Editing a nanobody against the bromodomain of Dictyostelium DDB_G0293800

The starting design is a 122-residue nanobody (VHH), modelled against the bromodomain of the ankyrin repeat, bromo and BTB domain-containing protein DDB_G0293800 from Dictyostelium discoideum. All structures and binding effects here are computed rather than measured, and may be mistaken.

Target sequence: SMNEKNLTFCKGLINGMFKKKTSLAFQRPVDPLAEGIPDYFDVIKHPMDLGTIKGKLDNNGYSTIKDFAADVRLMFENALTYNADSSPVWKHAKTLLNAFDQKFLQN

Starting nanobody sequence: QVQLQESGGGLVQPGGSLRLSCAASGFSFGRYLMYWVRQAPGEGREWVSVIDWSGGTAYYADSVKGRFTIARDNVKNTLYLLMDSLKSDDTAVYYCAAEIVHGPSEDDLIHWGQGTQVTVSS

Modelled complex:
């Protein structure tokens, strides 16, 4: 289970991401109708976003720090899968994922 | 056809205020992140502000924080920049831009307006 130190660390990572403008695309669940991408759920079977991850952290929804990291990686990997690699959202996902992995491996 | 047309620029004294508007047509405005970007003479483009598609979350460059306010009206398909406490350093052409959040193609990812001149001079 996740101890207080690890929970504080994970919350710090998520809150830090929310403060970056490059995270805007990830802050809420993708809404394919509202965003004009009706094929999104044909490509992405397991959606994830920062709002959902933060909600799970706030409600003790992660048994391990590994489960938390899996959701963070899923969120960014979905963006890397769906979007063209030349797009801003793809590049933001790549940068944020690399920064996350760097910080996460040092914990 | 996608169009973004800025208006509301002009000459203003230091300490003054302006309200820029960006009228959007030809695309589903509520599905886009909206940006203000400016370009001073002889300079590259400088990001100013961004607002999410709902209008609920906005970010600002440090140079304008506390003085500028970005807002959007998804009924009127219009983006705004309310500029207070203007300084000579704010002199620039101001552009609005629309960026689709998710898309499988590089084409149609971002649209730019024509720009409106803001001049802050005593």
């Amino acid at each position: 289970s996740m101890n207080e130190k690890n929970l504080t660390f994970c919350k710090g990572l998520i809150n830090g991401m929310f403060k970056k403008k490059t995270s805007l695309a990830f802050q809420r669940p993708v809404d394919p109708l509202a965003e004009g991408i009706p094929d999104y759920f044909d490509v992405i079977k397991h959606p994830m976003d920062l709002g959902t991850i933060k909600g799970k952290l706030d409600n003790n929804g992660y048994s391990t720090i590994k489960d938390f990291a899996a959701d963070v990686r899923l969120m960014f990997e979905n963006a890397l899968t769906y979007n063209a690699d030349s797009s801003p959202v793809w590049k933001h996902a790549k940068t944020l994922l690399n920064a996350f992995d760097q910080k996460f491996l040092q914990n | 056809q996608v169009q973004l047309q800025e208006s509301g620029g002009g000459l203003v004294q230091p300490g003054g205020s302006l309200r820029l508007s960006c009228a959007a047509s030809g695309f589903s405005f509520g599905r886009y992140l909206m940006y203000w970007v400016r370009q001073a003479p002889g300079e590259g483009r400088e990001w100013v502000s961004v607002i999410d598609w709902s209008g609920g979350t906005a970010y600002y460059a440090d140079s304008v924080k506390g003085r500028f306010t970005i807002a959007r009206d998804n009924v009127k398909n219009t983006l705004y920049l309310l500029m207070d406490s203007l300084k000579s350093d704010d002199t620039a052409v101001y552009y609005c831009a629309a960026e689709i959040v998710h898309g499988p193609s590089e084409d149609d990812l971002i649209h730019w307006g024509q720009g409106t001149q803001v001049t802050v001079s005593s």

Numbering runs sequentially along each chain and follows no antibody scheme. The nanobody's CDR2 lies against a largely helical, lysine-rich stretch of the target. There, binder Y59 hydrogen-bonds to the backbone of target F18 and to Q27, while resting against K19, K20, K21 and L24. Binder L33, W47, V50 and T57 gather around target K21 and L24. Target R28 receives a salt bridge from binder D52 and a hydrogen bond from binder S54.

In CDR1, R31 lies along target A34, E35 and G36. CDR3 covers the rest of the site. Its V101 meets target A25, and its H102 sits among target V30, I37 and Y82 with a hydrogen bond to E35. Binder E99, G103, P104, E106 and L109 line the target segment from Y82 to P88. Each mutant is made from the running best and compared with it, beginning with this design.

P104L, in CDR3, is disfavored by the calculation. The proline rests against target Y82, and with leucine in its place the nanobody has no reliable predicted placement. Leucine is also nonpolar, but it is bulkier and restrains the backbone less, so a greasy side chain alone seems insufficient here.

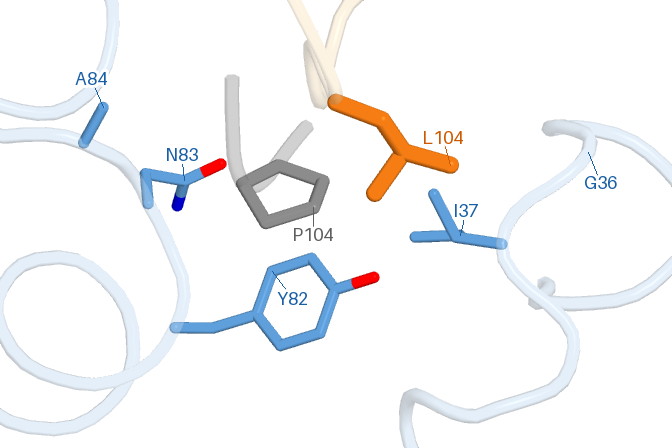
Binder edit P104L near target I37, Y82 and N83, with the old side chain in gray, the new one in orange and target residues in blue. Dashes in these pictures mark polar contacts in a single prediction; some don't hold up in repeat predictions, and the text doesn't count them.

The calculation disfavors Y59N, in CDR2. Tyrosine lays a broad ring against target K19 through K21 and L24, and also hydrogen-bonds to F18 and Q27. Asparagine can form hydrogen bonds but probably cannot span this patch. The mutant's position on the target is too uncertain to show which contacts survive.

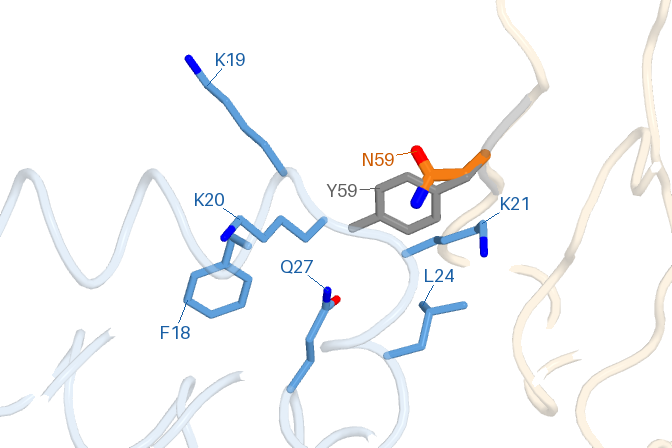
Binder edit Y59N, laid onto the earlier design's pose, with target F18, K21, L24 and Q27.

D52S, also in CDR2, makes no appreciable difference to the calculation and is not carried forward. The salt bridge to target R28 disappears, the serine only grazes target L24, and binder V101 picks up a contact with target V89. The charge pair looks important in the structure, yet it appears dispensable, or at least easily offset.

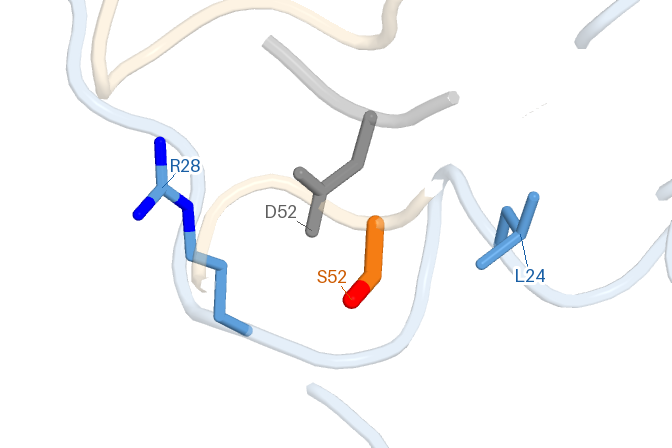
Binder edit D52S beside target L24 and R28.

S105W puts a large aromatic side chain in CDR3 and comes out disfavored. The serine has no lasting contact with the target, and the tryptophan mutant does not settle into a dependable pose. No lost serine contact explains this, although the bulky ring may disturb the shape of a loop whose neighboring residues do meet the target.

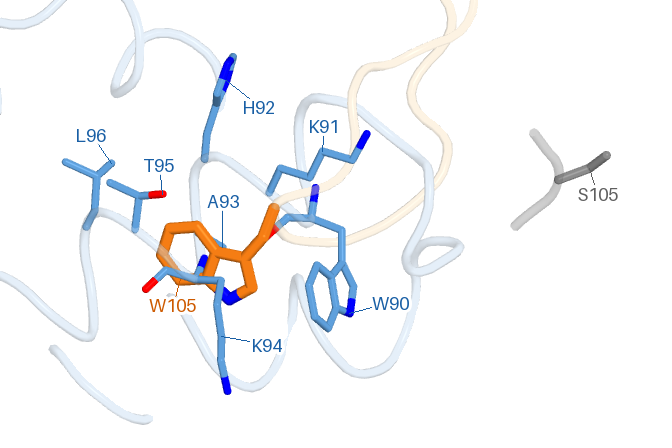
Binder edit S105W, laid onto the earlier design's pose, with target W90 through L96.

V50Y, in CDR2, is disfavored by the calculation. Valine fits against target K21 and L24, which several other binder side chains also touch. With tyrosine, the arrangement of the complex becomes uncertain. A plausible reading is that this crowded spot has room for a compact side chain but not for a phenol ring.

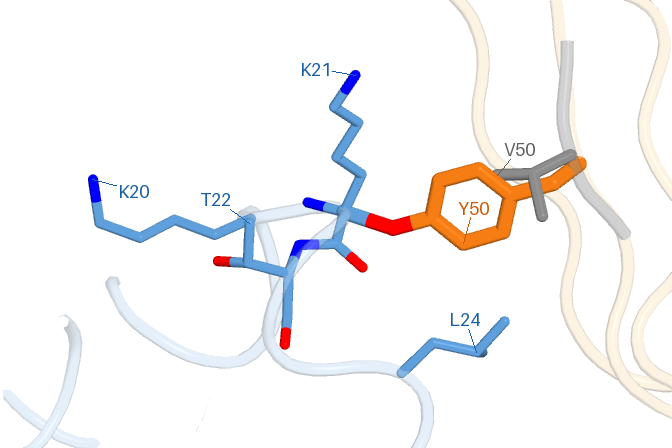
Binder edit V50Y with target K20, K21, T22 and L24.

With D52H, the calculation disfavors the mutant. The edit removes the negative charge facing target R28, and no trustworthy pose emerges. Serine gives up the same charge without penalty, so the broken salt bridge is unlikely to be the whole cause. The larger histidine ring may simply fit poorly next to the arginine.

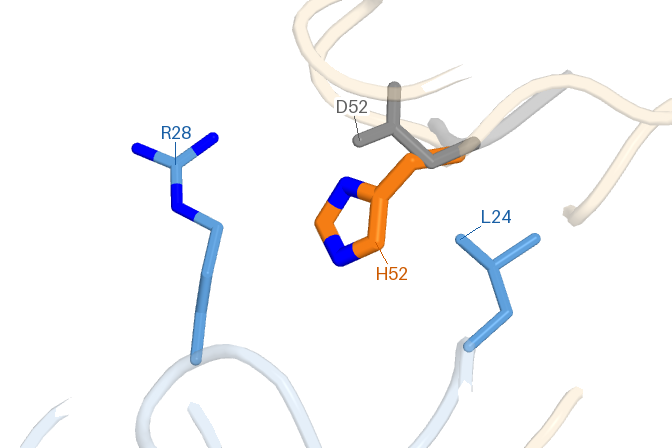
Binder edit D52H beside target L24 and R28.

Y59E is disfavored. A glutamate might seem a natural partner for target K19, K20 and K21, but the calculation cannot place this mutant with confidence. Lysines have long hydrocarbon stems as well as charged tips, and the tyrosine's contact with them and with target L24 is probably worth more than an opposite charge.

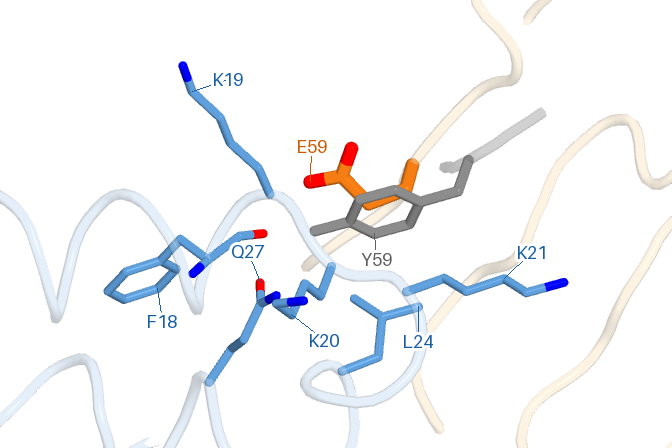
Binder edit Y59E with target K19, K20, K21 and L24.

The calculation also disfavors Y59S. Serine keeps a hydroxyl but holds it close to the backbone, with no ring to cover the target surface between F18 and Q27. The mutant's pose is unresolved, and the result suggests that a hydroxyl without tyrosine's reach and bulk is not enough.

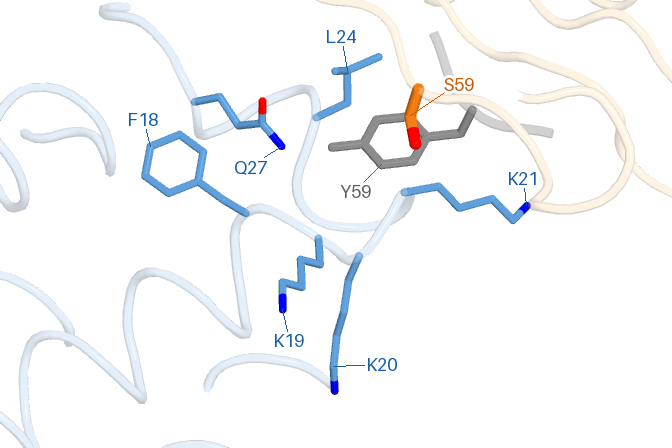
Binder edit Y59S with target F18, K21, L24 and Q27.

I100E, in CDR3, is disfavored by the calculation. The isoleucine only brushes target E35, and the glutamate mutant gives no reliable picture of the interface. Little direct contact is at stake, so the cost may come from placing a negative charge near E35 or from losing nonpolar support within the loop.

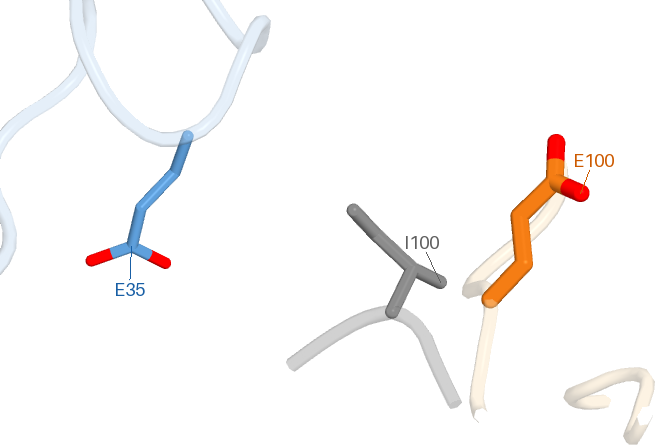
Binder edit I100E, laid onto the earlier design's pose, with target E35.

Y59D comes out disfavored. The tyrosine's ring contacts and its hydrogen bonds to target F18 and Q27 give way to a complex with no well-defined pose. Aspartate offers glutamate's charge on a shorter arm, which strengthens the inference that charge cannot replace the ring beside these lysines. The starting design remains the running best.

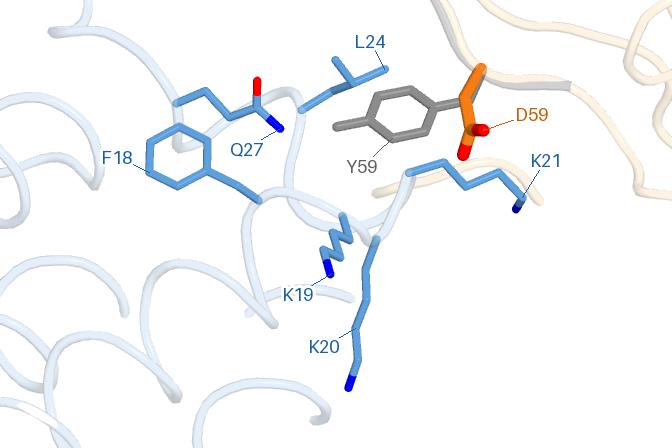
Binder edit Y59D, laid onto the earlier design's pose, with target K19, K20, K21 and L24.

P104R is favored by the calculation and becomes the running best. Arginine keeps the proline's contact with target Y82 and adds a salt bridge to target D39. Elsewhere, binder W53 gains contact with target E35 and binder L109 with target S86. Binder V101 loses its contact with target A25, and binder E106 its hydrogen bond to S86. Since leucine is disfavored here, the benefit probably comes from arginine's length and charge more than from removing proline.

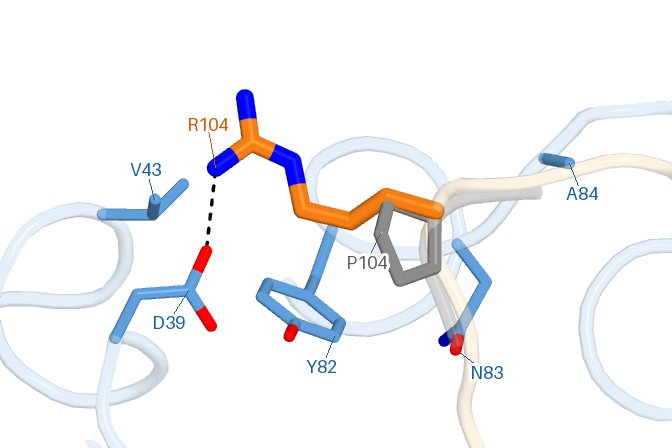
Binder edit P104R with target D39, V43 and Y82.

Y59N, now made alongside R104, is again disfavored. This time the contacts can be read. Asparagine touches only target K21, giving up the hydrogen bonds to F18 and Q27 and the contacts with K19, K20 and L24. Binder V50 also comes away from target K21. This supports the idea that a short side chain leaves most of the patch uncovered.

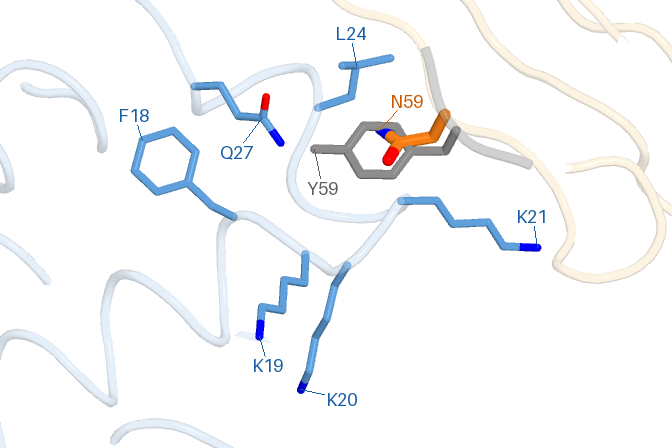
Binder edit Y59N with target F18, K19, K20, K21, L24 and Q27.

The calculation favors H102R, in CDR3, and the edit joins P104R in the running best. Just before the edit, histidine hydrogen-bonds to target E35 and lies against I37 and Y82. Arginine forms a salt bridge with E35, hydrogen-bonds to the backbone of target A25, and lies among A25, V30, I37 and N83. The Y82 contact goes, as do those of binder V50 with target K21 and binder L109 with target S86. A long cationic side chain seems to suit a site that combines nonpolar surface, an acid and a backbone acceptor.

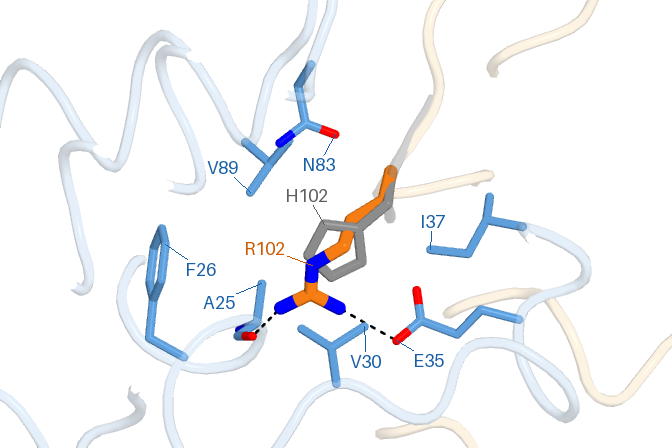
Binder edit H102R among target A25, V30, E35, I37 and N83.

G103S, between the two new arginines, is strongly favored by the calculation and is carried forward with them. Glycine at this point already uses its backbone to hydrogen-bond with target N83 and the backbone of A84, and serine does the same. The changes lie farther off. Binder R31 gains a hydrogen bond to the backbone of target E35, while binder V50 and Y59 pick up target K21 and K19, respectively. Binder R31, D52 and W53 lose contacts with target G36, L24 and E35, in that order. The local contacts do not explain so large a gain. Serine is less flexible than glycine and may steady the loop in a shape that fits.

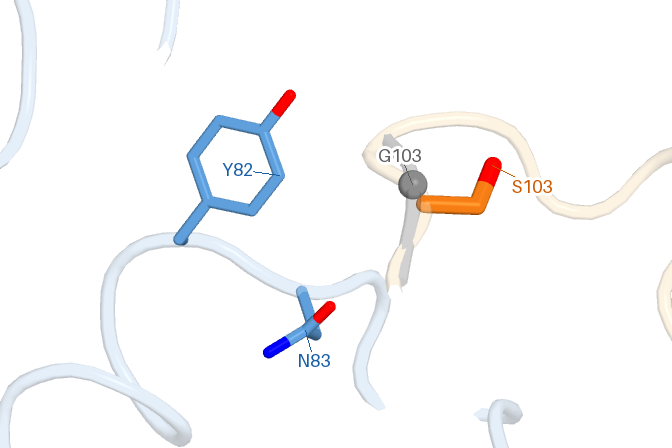
Binder edit G103S beside target Y82 and N83.

L109S, late in CDR3, is strongly disfavored. Leucine leans on target S86 and S87 in the running best, whereas serine keeps no consistent contact with the target. The shorter side chain apparently cannot reach this target loop, which may leave that edge of the interface unsupported.

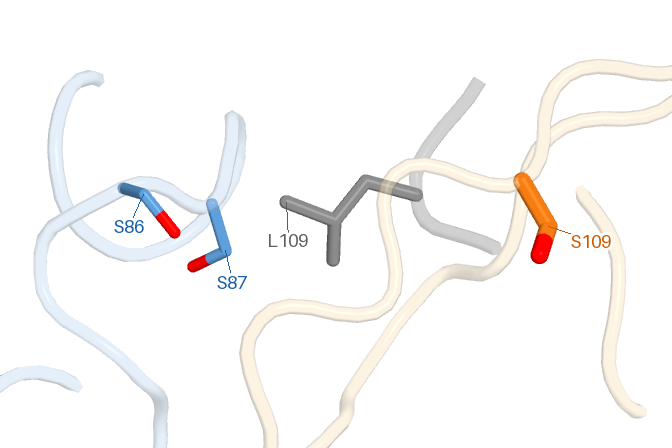
Binder edit L109S beside target S86 and S87.

The calculation disfavors the CDR3 edit V101H by a wide margin. Histidine retains valine's contact with target A25 and adds a hydrogen bond to target E35. However, binder R31 loses both its hydrogen bond and its other contact with E35, and binder L33 parts from target L24. The larger ring may displace CDR1, so that a new local bond comes at a greater cost nearby.

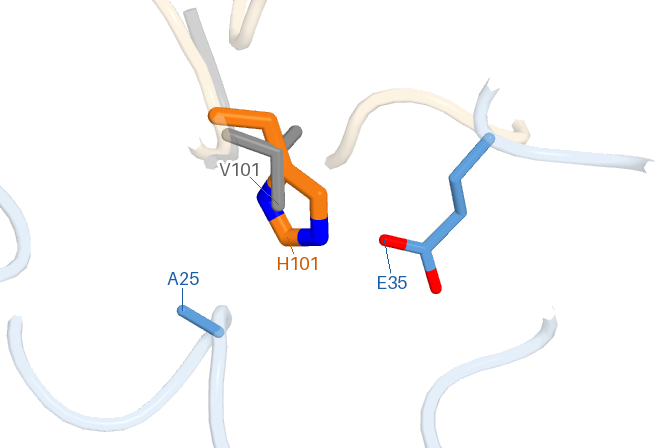
Binder edit V101H with target A25 and E35.

R31L, in CDR1, is disfavored by the calculation. Arginine lies against target E35 and hydrogen-bonds to its backbone. Leucine touches target A34 and E35, but its side chain has no hydrogen-bond donor. The missing bond is a likely cause, perhaps together with the loss of a positive charge near an acidic residue.

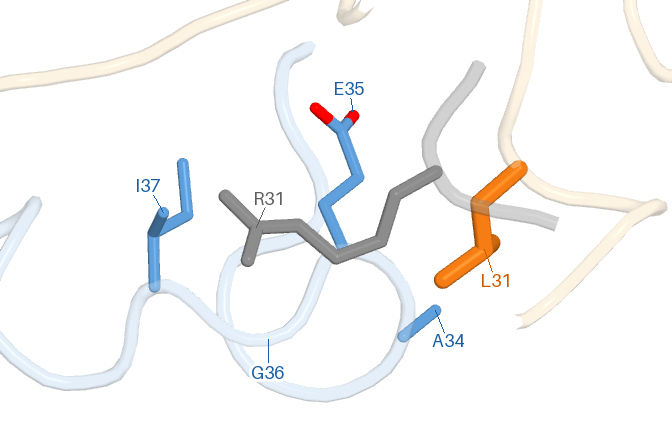
Binder edit R31L with target A34, E35, G36 and I37.

L109Q leaves the calculation essentially unmoved, and the running best keeps its leucine. Glutamine shifts the contact from target S86 and S87 to S87 and P88. Binder W53 gains target E35, while binder V101 and E106 lose target A25 and S86, respectively. Set beside the large penalty for serine, this suggests that position 109 needs enough length to reach the target and need not be hydrophobic.

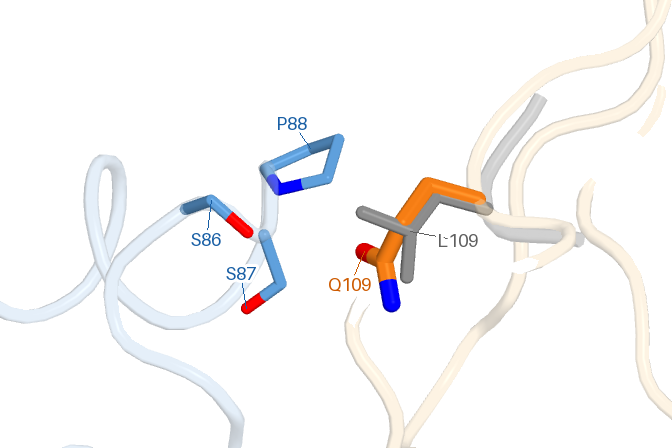
Binder edit L109Q beside target S86, S87 and P88.

The best design overall carries H102R, G103S and P104R, all adjacent in CDR3. The calculation strongly favors it over the starting design, and its interface is predicted with confidence.

Final nanobody sequence: QVQLQESGGGLVQPGGSLRLSCAASGFSFGRYLMYWVRQAPGEGREWVSVIDWSGGTAYYADSVKGRFTIARDNVKNTLYLLMDSLKSDDTAVYYCAAEIVRSRSEDDLIHWGQGTQVTVSS

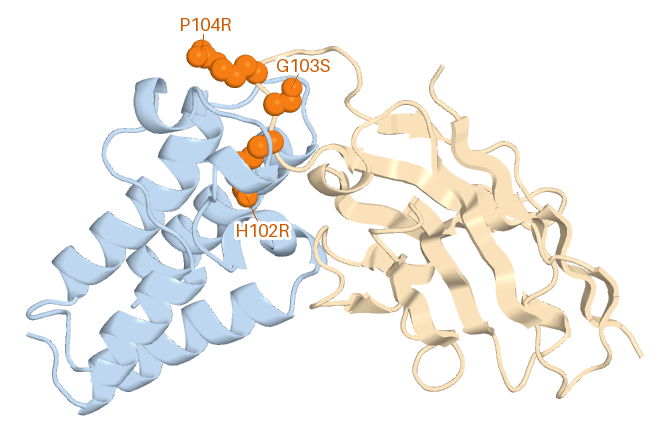
The whole final complex, with the target in pale blue, the binder in pale orange and the side chains changed by H102R, G103S and P104R as orange spheres.

Against this target, the predictions favor long, positively charged binder side chains facing the acidic residues. Binder R102 pairs with target E35 while lying against V30 and I37, and binder R104 pairs with target D39 while lying against Y82. At binder position 31, arginine reaches the E35 backbone and is preferred to leucine. Serine is much preferred to glycine at 103, a result seen only with both flanking arginines present. Position 109 calls for a side chain that reaches the target around S87, with leucine and glutamine serving about equally.

On the target's lysine-rich stretch, the predictions favor shape over opposite charge: tyrosine at binder position 59 and a compact valine at 50, both against target K21 and L24. Binder position 52 can be aspartate or serine. The calculation argues against short polar or acidic replacements at 59, serine at 109, glutamate at 100 and leucine at 104. It also disfavors the added rings tried at 50, 52, 101 and 105, even where, as at 101, the ring makes a new hydrogen bond.